# Mutations in a minibinder against a cysteine-rich CPCC domain-containing protein

A tryptophan on a helix of the target stands out at this site, a large aromatic residue among charged neighbours. Strands and loops supply the rest of the surface. The target is a cysteine-rich CPCC domain-containing protein from Gammaproteobacteria, and the design is a 65-residue minibinder. All structures and binding changes here are computed, not measured.

Target sequence: MPRHPWNEEQQAALNQRRALFATRYQHITLNKRHRVNRTACPCCGYPTIGERGRYEICGLCFWEDDGQDDDDADTCWGGPNGDYSLTEARLNVLLHDSMYHPDNNTTVTGPDTAEINAIKQALRDLYTRLPVQADADLPAAWKTILEQERTLRKARDKRWKALQAPP

Starting binder: MKFDKYDELYHVIRKQMLLRGNNSPVEIYKIDDNGYVYFLAGDKKYKAKQLDENNPDKLIIEELD

Predicted complex (target, then binder):
């Protein structure tokens, strides 16, 4: 098999993104009933999960966080992420915006559509603006992010319903 | 890490529901003799059946009333 092309520069870029989202976005109060608790996904580096190692599924890349990280990233654990190692998933995110390779995607929906990928890019742009927000502005920023996350879920539901319809 | 049969099914369903835009917690409550899997996702009930023995991630999922 050929060597995978994940390299030190790509790893360093991911480490920097994860550090941006590691701890600051805990306990952000939106209103009486809602708080945000978010940290970086180990695969895509965006703040899509609440706590590491709890089998949360990243809404951007679909990595299910089973506790894998850098020390065993090249090993295929065989659990909820199937035959993908964390390293393979990270490379697929870089190239294809998903842990799944598009030529080998076993999900029932197949690869994300151009519409869904555009929604995901808008969401990544919103996350990327978080570090420059003052603490006082975080509730409003997260409200906008949560609305965009809901938009993504609705687009996936619409796509799924269209796939269930007769041709 | 290896899962037992029910844990594998649970994780497959969770990921398939998320791929369909539903991030509600999933709870399997019944598997019948015909191989249909019945589960809750949030307050809604569903049933699922595997379409393809060679591709276990492919499920037909139908919302129940």
């Amino acid at each position: 098999m050929p060597r995978h092309p994940w390299n030190e520069e790509q790893q360093a870029a991911l480490n920097q993104r994860r550090a941006l989202f590691a701890t600051r976005y805990q306990h952000i109060t939106l209103n009486k009933r809602h708080r945000v608790n978010r940290t970086a996904c180990p695969c895509c580096g965006y703040p899509t999960i609440g706590e590491r190692g709890r089998y949360e599924i990243c809404g951007l890349c679909f990595w299910e966080d089973d506790g894998q990280d850098d020390d065993d990233a090249d090993t295929c654990w065989g659990g909820p992420n199937g035959d993908y190692s964390l390293t393979e998933a990270r490379l697929n995110v870089l190239l294809h915006d998903s842990m799944y390779h598009p030529d080998n995607n076993t999900t029932v929906t197949g690869p994300d559509t151009a519409e869904i990928n555009a929604i995901k890019q808008a969401l990544r742009d919103l996350y990327t603006r978080l570090p420059v927000q003052a603490d006082a502005d975080l509730p409003a920023a997260w409200k906008t992010i949560l609305e965009q996350e809901r938009t993504l879920r609705k687009a996936r539901d619409k796509r799924w319903k269209a796939l269930q319809a007769p041709p | 890490m290896k899962f037992d049969k029910y844990d594998e099914l649970y994780h497959v369903i969770r990921k398939q529901m998320l791929l369909r835009g539903n991030n509600s917690p999933v709870e399997i409550y019944k598997i019948d003799d015909n191989g249909y899997v019945y589960f809750l996702a949030g307050d809604k009930k569903y049933k699922a059946k595997q379409l393809d023995e060679n591709n276990p991630d492919k499920l037909i999922i139908e919302e129940l009333d």

Every mutation is in the binder. Each variant is made from, and compared with, the incumbent, meaning the best design so far.

## Variant 1: p.Lys15Val

Binder Lys15, in the first helix, lies against target Ile57 and hydrogen-bonds to Asn81, Tyr100 and the backbones of Phe62 and Pro80. Compared with the incumbent, p.Lys15Val is predicted to roughly preserve affinity. The starting design stays.

Valine only grazes target Ile57, Tyr100 and Thr107. Binder His11 gains a hydrogen bond to the target's Pro80 backbone, while binder Met1 loses its backbone bond to Trp77, and binder Phe3 and His11 leave Tyr55. The contacts do not explain why these losses cost so little.

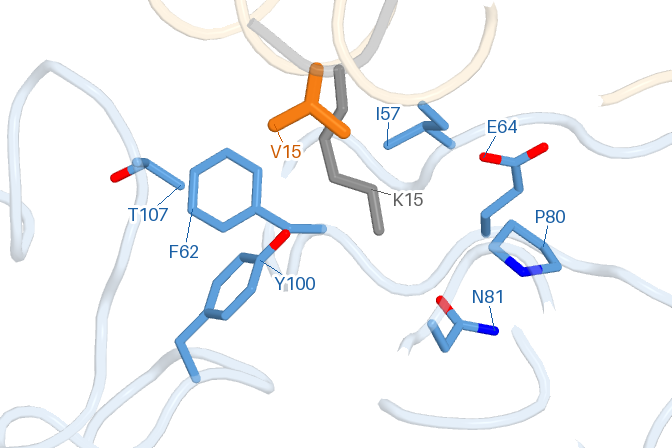
The p.Lys15Val site, with the old side chain gray, the new one orange, and target residues including Ile57, Phe62 and Tyr100 blue. Here and below, any dashes link polar atoms that lie close in one sampled model; the discussion ignores those that don't recur across predictions.

## Variant 2: p.His11Gly

On the same helix, His11 rests against target Tyr55, Glu64 and Pro80 and hydrogen-bonds to Glu64. With p.His11Gly in the binder, predicted affinity falls.

The variant cannot be placed with confidence. Removing the ring probably sacrifices packing, and glycine may also loosen the helix.

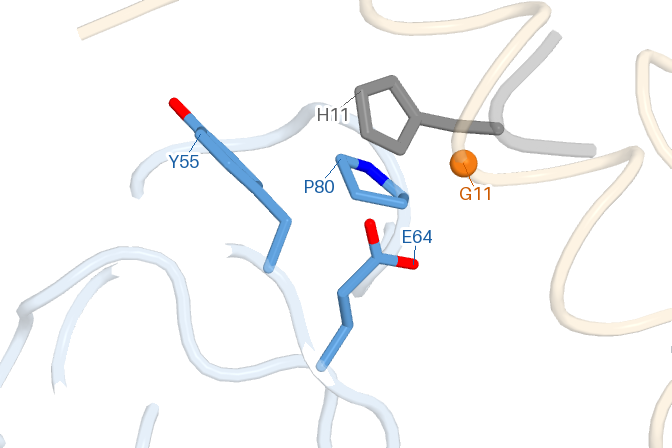
Binder p.His11Gly beside target Tyr55, Glu64 and Pro80.

## Variant 3: p.Arg20Met

Binder Arg20, at the helix's end, contacts target Trp160 and shares a backbone hydrogen bond with Asp157. The modelled outcome of p.Arg20Met is a large improvement in engagement, and this variant becomes the incumbent.

Methionine lies against both Val108 and Trp160 of the target, and binder Ile61 now reaches Val108 too. A flexible, uncharged chain probably suits these hydrophobic neighbours better than arginine does.

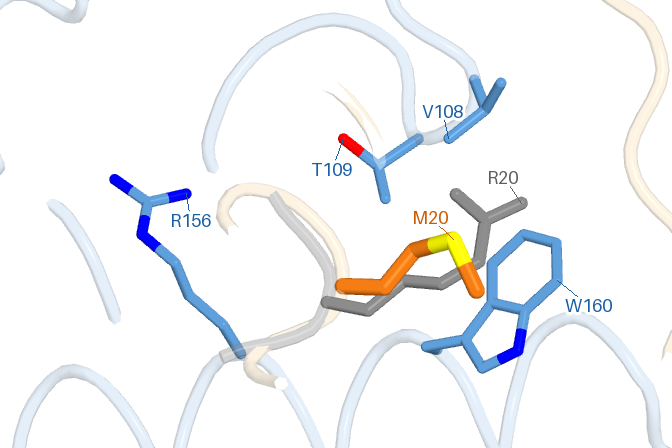
Binder p.Arg20Met with target Val108, Thr109, Arg156 and Trp160.

## Variant 4: p.Ile61Arg

Ile61, on the binder's fourth strand, touches target Val108. Relative to the incumbent, p.Ile61Arg is predicted to reduce affinity sharply.

No reliable placement emerges. A plausible cause is that arginine brings a charge into the nonpolar cluster around target Val108.

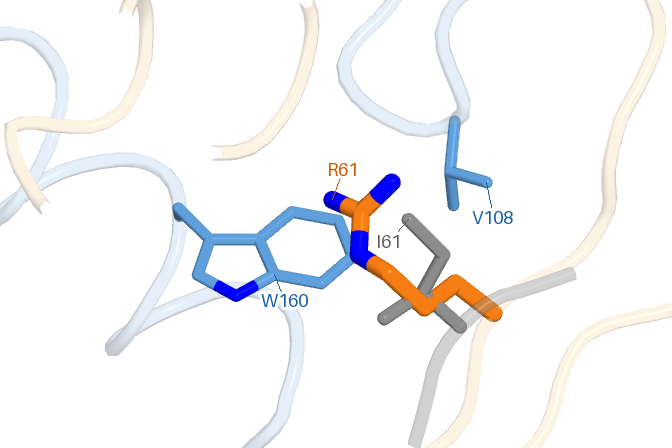
Binder p.Ile61Arg with target Val108 and Trp160.

## Variant 5: p.Phe3Trp

Phe3, in the binder's opening loop, leans on target Tyr55 and Pro80. When p.Phe3Trp goes in, computed affinity rises, and the mutation is carried forward.

Tryptophan has the same partners. Its broader ring may cover the tyrosine and proline more fully.

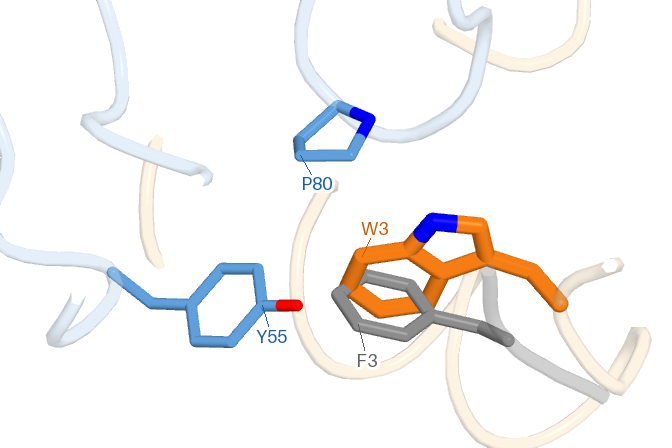
Target Tyr55 and Pro80 beside binder p.Phe3Trp.

## Variant 6: p.Lys15Ile

Binder Lys15 now sits against target Ile57, Phe62 and Pro80, with its original hydrogen bonds intact. The predicted result of p.Lys15Ile is a large loss of engagement.

The new arrangement is uncertain. An isoleucine side chain cannot make lysine's hydrogen bonds, but neither can the tolerated valine. Its extra branched bulk, or the changed incumbent, may account for the difference.

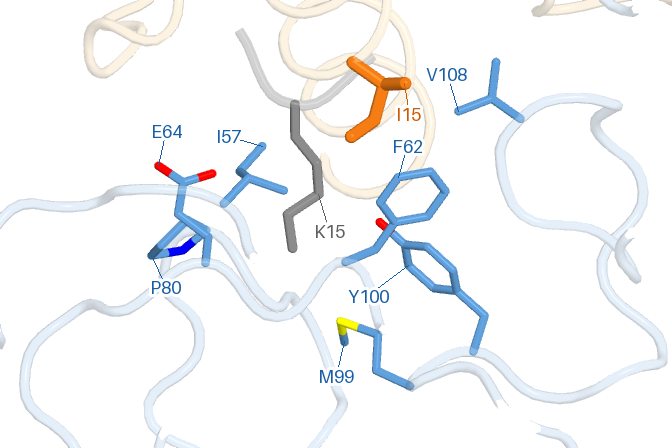
Binder p.Lys15Ile among target residues including Ile57, Phe62, Pro80 and Tyr100.

## Variant 7: p.Arg14Phe

Arg14, in the binder's helix, forms a salt bridge with target Glu64, hydrogen-bonds to the Tyr55 backbone and lies along Ile57. Against the incumbent, p.Arg14Phe is expected to reduce affinity greatly.

Phenylalanine keeps only the contact with target Ile57. Hydrophobic packing apparently cannot replace arginine's polar interactions.

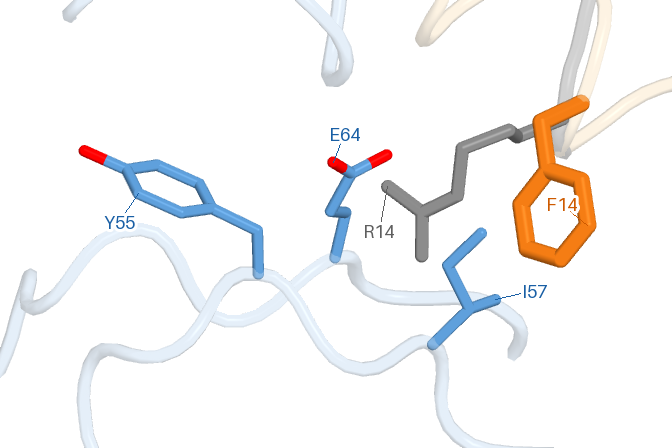
Binder p.Arg14Phe with target Tyr55, Ile57 and Glu64.

## Variant 8: p.Arg14Glu

Glutamate replaces the same binder arginine, the partner of target Tyr55, Ile57 and Glu64. With p.Arg14Glu in place, modelled affinity falls.

The new acid sits near the like charge of target Glu64. Binder Lys15 gains packing with target Tyr100, while binder Lys58 leaves Thr106. The lost arginine interactions are the likely cost, perhaps with some repulsion.

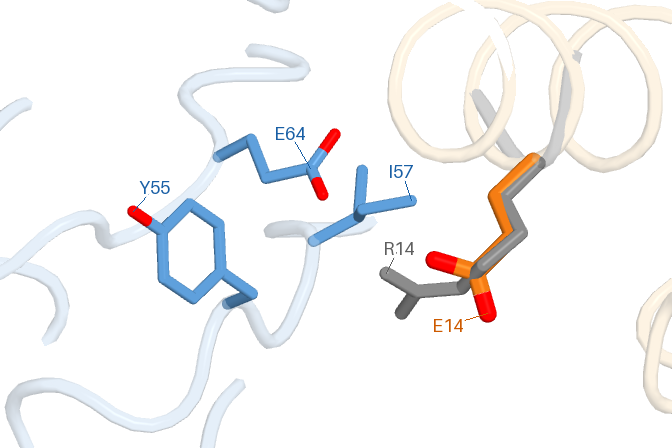
Target Tyr55, Ile57 and Glu64 around binder p.Arg14Glu.

## Variant 9: p.Leu59Lys

Leu59, on the binder's fourth strand, only brushes target Val108. The computed outcome of p.Leu59Lys is a loss of engagement.

Lysine makes equally faint contact, and binder Lys58 no longer meets target Thr106. Leucine may help position this stretch of the binder, which would make the effect indirect.

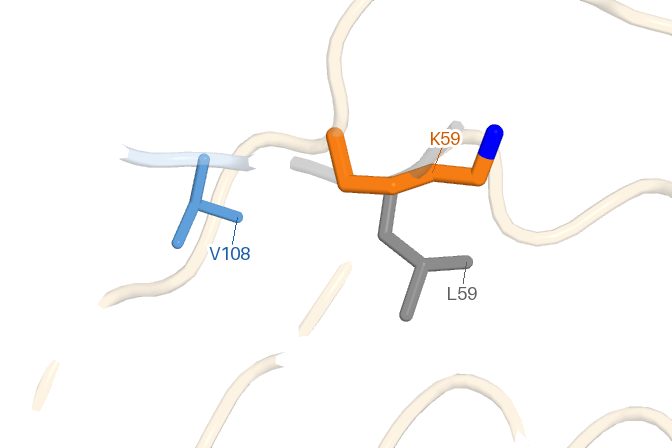
Binder p.Leu59Lys with target Val108.

## Variant 10: p.Gln16Phe

Gln16, in the binder's helix, rests on target Val108 and hydrogen-bonds to its backbone. Compared with the incumbent, p.Gln16Phe is predicted to weaken binding severely.

The ring contacts target Thr107 and Val108, but the hydrogen bond disappears. It may cover a polar backbone group while offering it no partner.

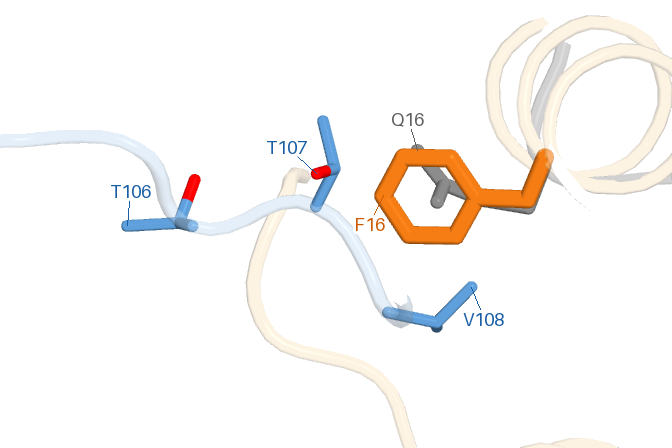
Binder p.Gln16Phe beside target Thr106, Thr107 and Val108.

## Variant 11: p.His11Tyr

Binder His11 touches target Tyr55, Glu64 and Pro80, with a hydrogen bond to the glutamate. When p.His11Tyr enters the binder, predicted affinity roughly holds. The incumbent keeps histidine.

Tyrosine retains the packing without the bond, and binder Asp57 gains contact with target Gly82. Together with the glycine result, this suggests that a ring filling the space matters more than that particular bond.

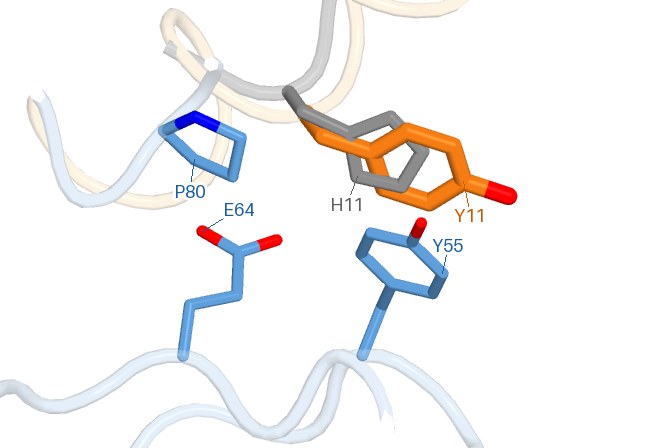
Binder p.His11Tyr with target Tyr55, Glu64 and Pro80.

## Variant 12: p.Arg14Asp

Aspartate takes the place of binder Arg14, which links target Glu64, Ile57 and the Tyr55 backbone. The expected effect of p.Arg14Asp on engagement is a loss.

The short acid scarcely reaches target Ile57. Binder Met1 and Trp3 gain contacts with target Trp77 and Gly79, respectively, apparently too little to offset the missing salt bridge and hydrogen bond. The contacts leave unclear why both acids fare less badly than phenylalanine.

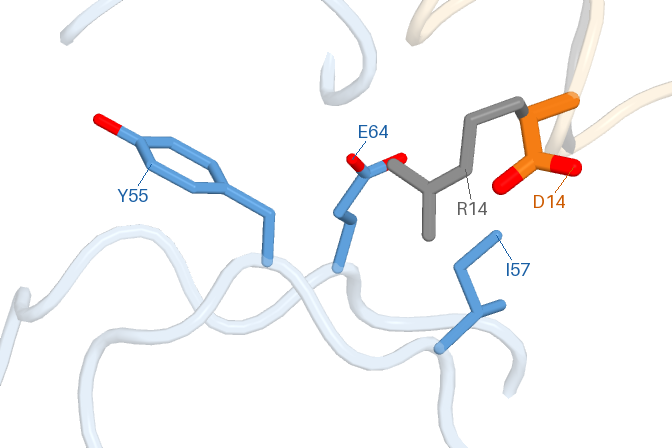
Binder p.Arg14Asp beside target Tyr55, Ile57 and Glu64.

## Variant 13: p.Gly21Tyr

Gly21, in the loop after the binder's helix, skims target Arg153, Arg156 and Asp157. Relative to the incumbent, p.Gly21Tyr is predicted to reduce affinity steeply.

Tyrosine settles against target Arg153, which binder Asn23 no longer touches. Binder Trp3, Lys15 and Gln16 add contacts with target Gly79, Glu64 and Thr107, respectively. These gains do not explain a loss; the loop may need a backbone shape that glycine adopts more easily.

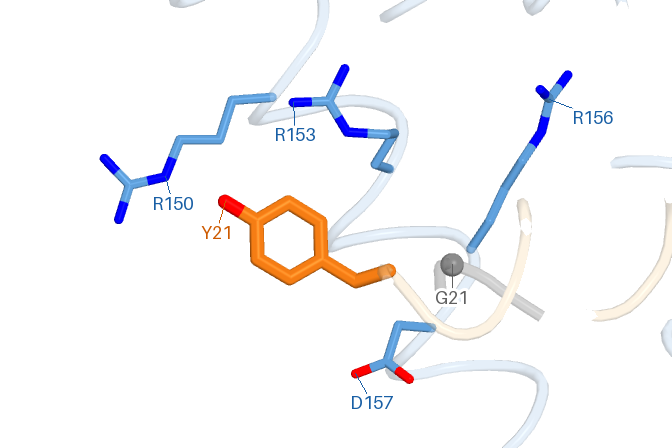
Binder p.Gly21Tyr with target Arg150, Arg153, Arg156 and Asp157.

## Variant 14: p.Asp57His

Asp57, in a binder loop, hydrogen-bonds to target Thr106. With p.Asp57His, modelled affinity rises, and this variant becomes the incumbent.

Histidine instead bonds to the target's Gly79 backbone and lies against Pro80 and Gly82. Binder Trp3 also reaches Gly79, while binder Lys15 loses its bond to target Tyr100. A flat, polar ring probably suits this glycine-rich target loop, where few side chains shield the backbone.

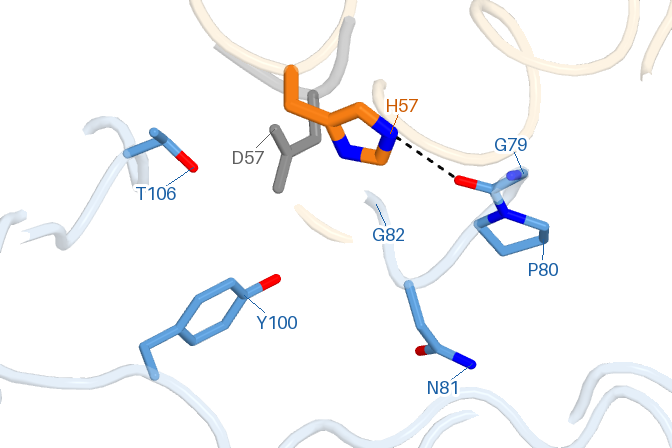
Binder p.Asp57His among target residues including Gly79, Pro80, Gly82 and Thr106.

## Variant 15: p.Met20Trp

Binder Met20 contacts target Val108 and Trp160. The computed result of p.Met20Trp is a large loss of engagement.

Tryptophan keeps both partners and restores the backbone bond to target Asp157, and binder His57 gains a bond to the target's Gly82 backbone. However, binder Ile61 loses target Val108, a contact also absent with arginine at position 20. The bulky ring may disrupt a cluster that methionine allows to close.

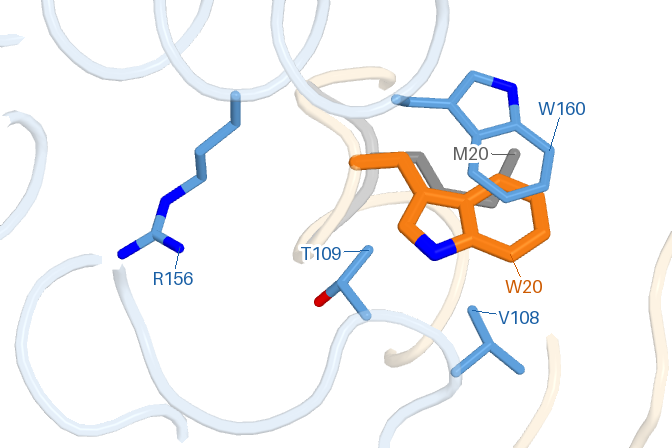
Binder p.Met20Trp with target Val108, Thr109, Arg156 and Trp160.

## Variant 16: p.Arg14Glu alongside His57

In this incumbent, Arg14 still pairs with target Glu64, bonds to the Tyr55 backbone and touches Ile57. Here p.Arg14Glu is predicted to reduce affinity.

Glutamate again lies close to target Glu64, with no contact changes elsewhere. This supports the inference that the penalty arises at position 14 itself.

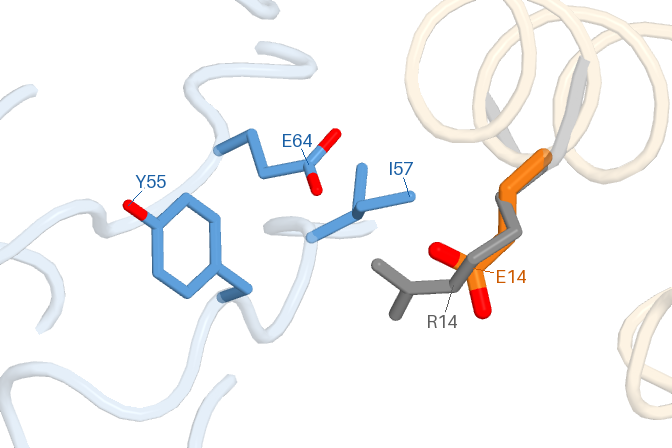
Binder p.Arg14Glu with target Tyr55, Ile57 and Glu64.

## The design with p.Phe3Trp, p.Arg20Met and p.Asp57His

Variant 14 is the best overall. Its interface is modelled with confidence, and its predicted binding is far better than that of the start.

Final binder: MKWDKYDELYHVIRKQMLLMGNNSPVEIYKIDDNGYVYFLAGDKKYKAKQLDENNPHKLIIEELD

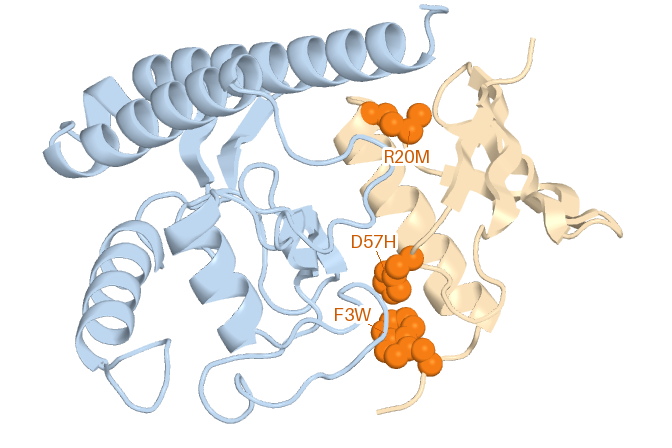
The whole final complex, with the target pale blue, the binder pale orange, and the side chains from p.Phe3Trp, p.Arg20Met and p.Asp57His as orange spheres.

## What this target wants from a binder

The predictions favor a helix that combines polar anchors with well-fitted hydrophobic packing. They prefer arginine at binder position 14 for target Glu64, glutamine at 16 for the Val108 backbone, and histidine or tyrosine at 11 against Tyr55 and Pro80. Lysine suits position 15, although valine is tolerated in the starting design. Binder Leu18 and Leu19 cover target Phe62 but remain untested.

Around target Val108 and Trp160, the predictions favor flexible methionine at binder position 20, supported by nonpolar isoleucine at 61. Near target Pro80, they favor a broad aromatic ring at position 3 and a hydrogen-bonding ring at 57.

They argue against an acid or phenylalanine at binder position 14, glycine at 11, isoleucine at 15, positive charges at 59 or 61, and bulky aromatics at 16, 20 or 21, even when those rings add contacts.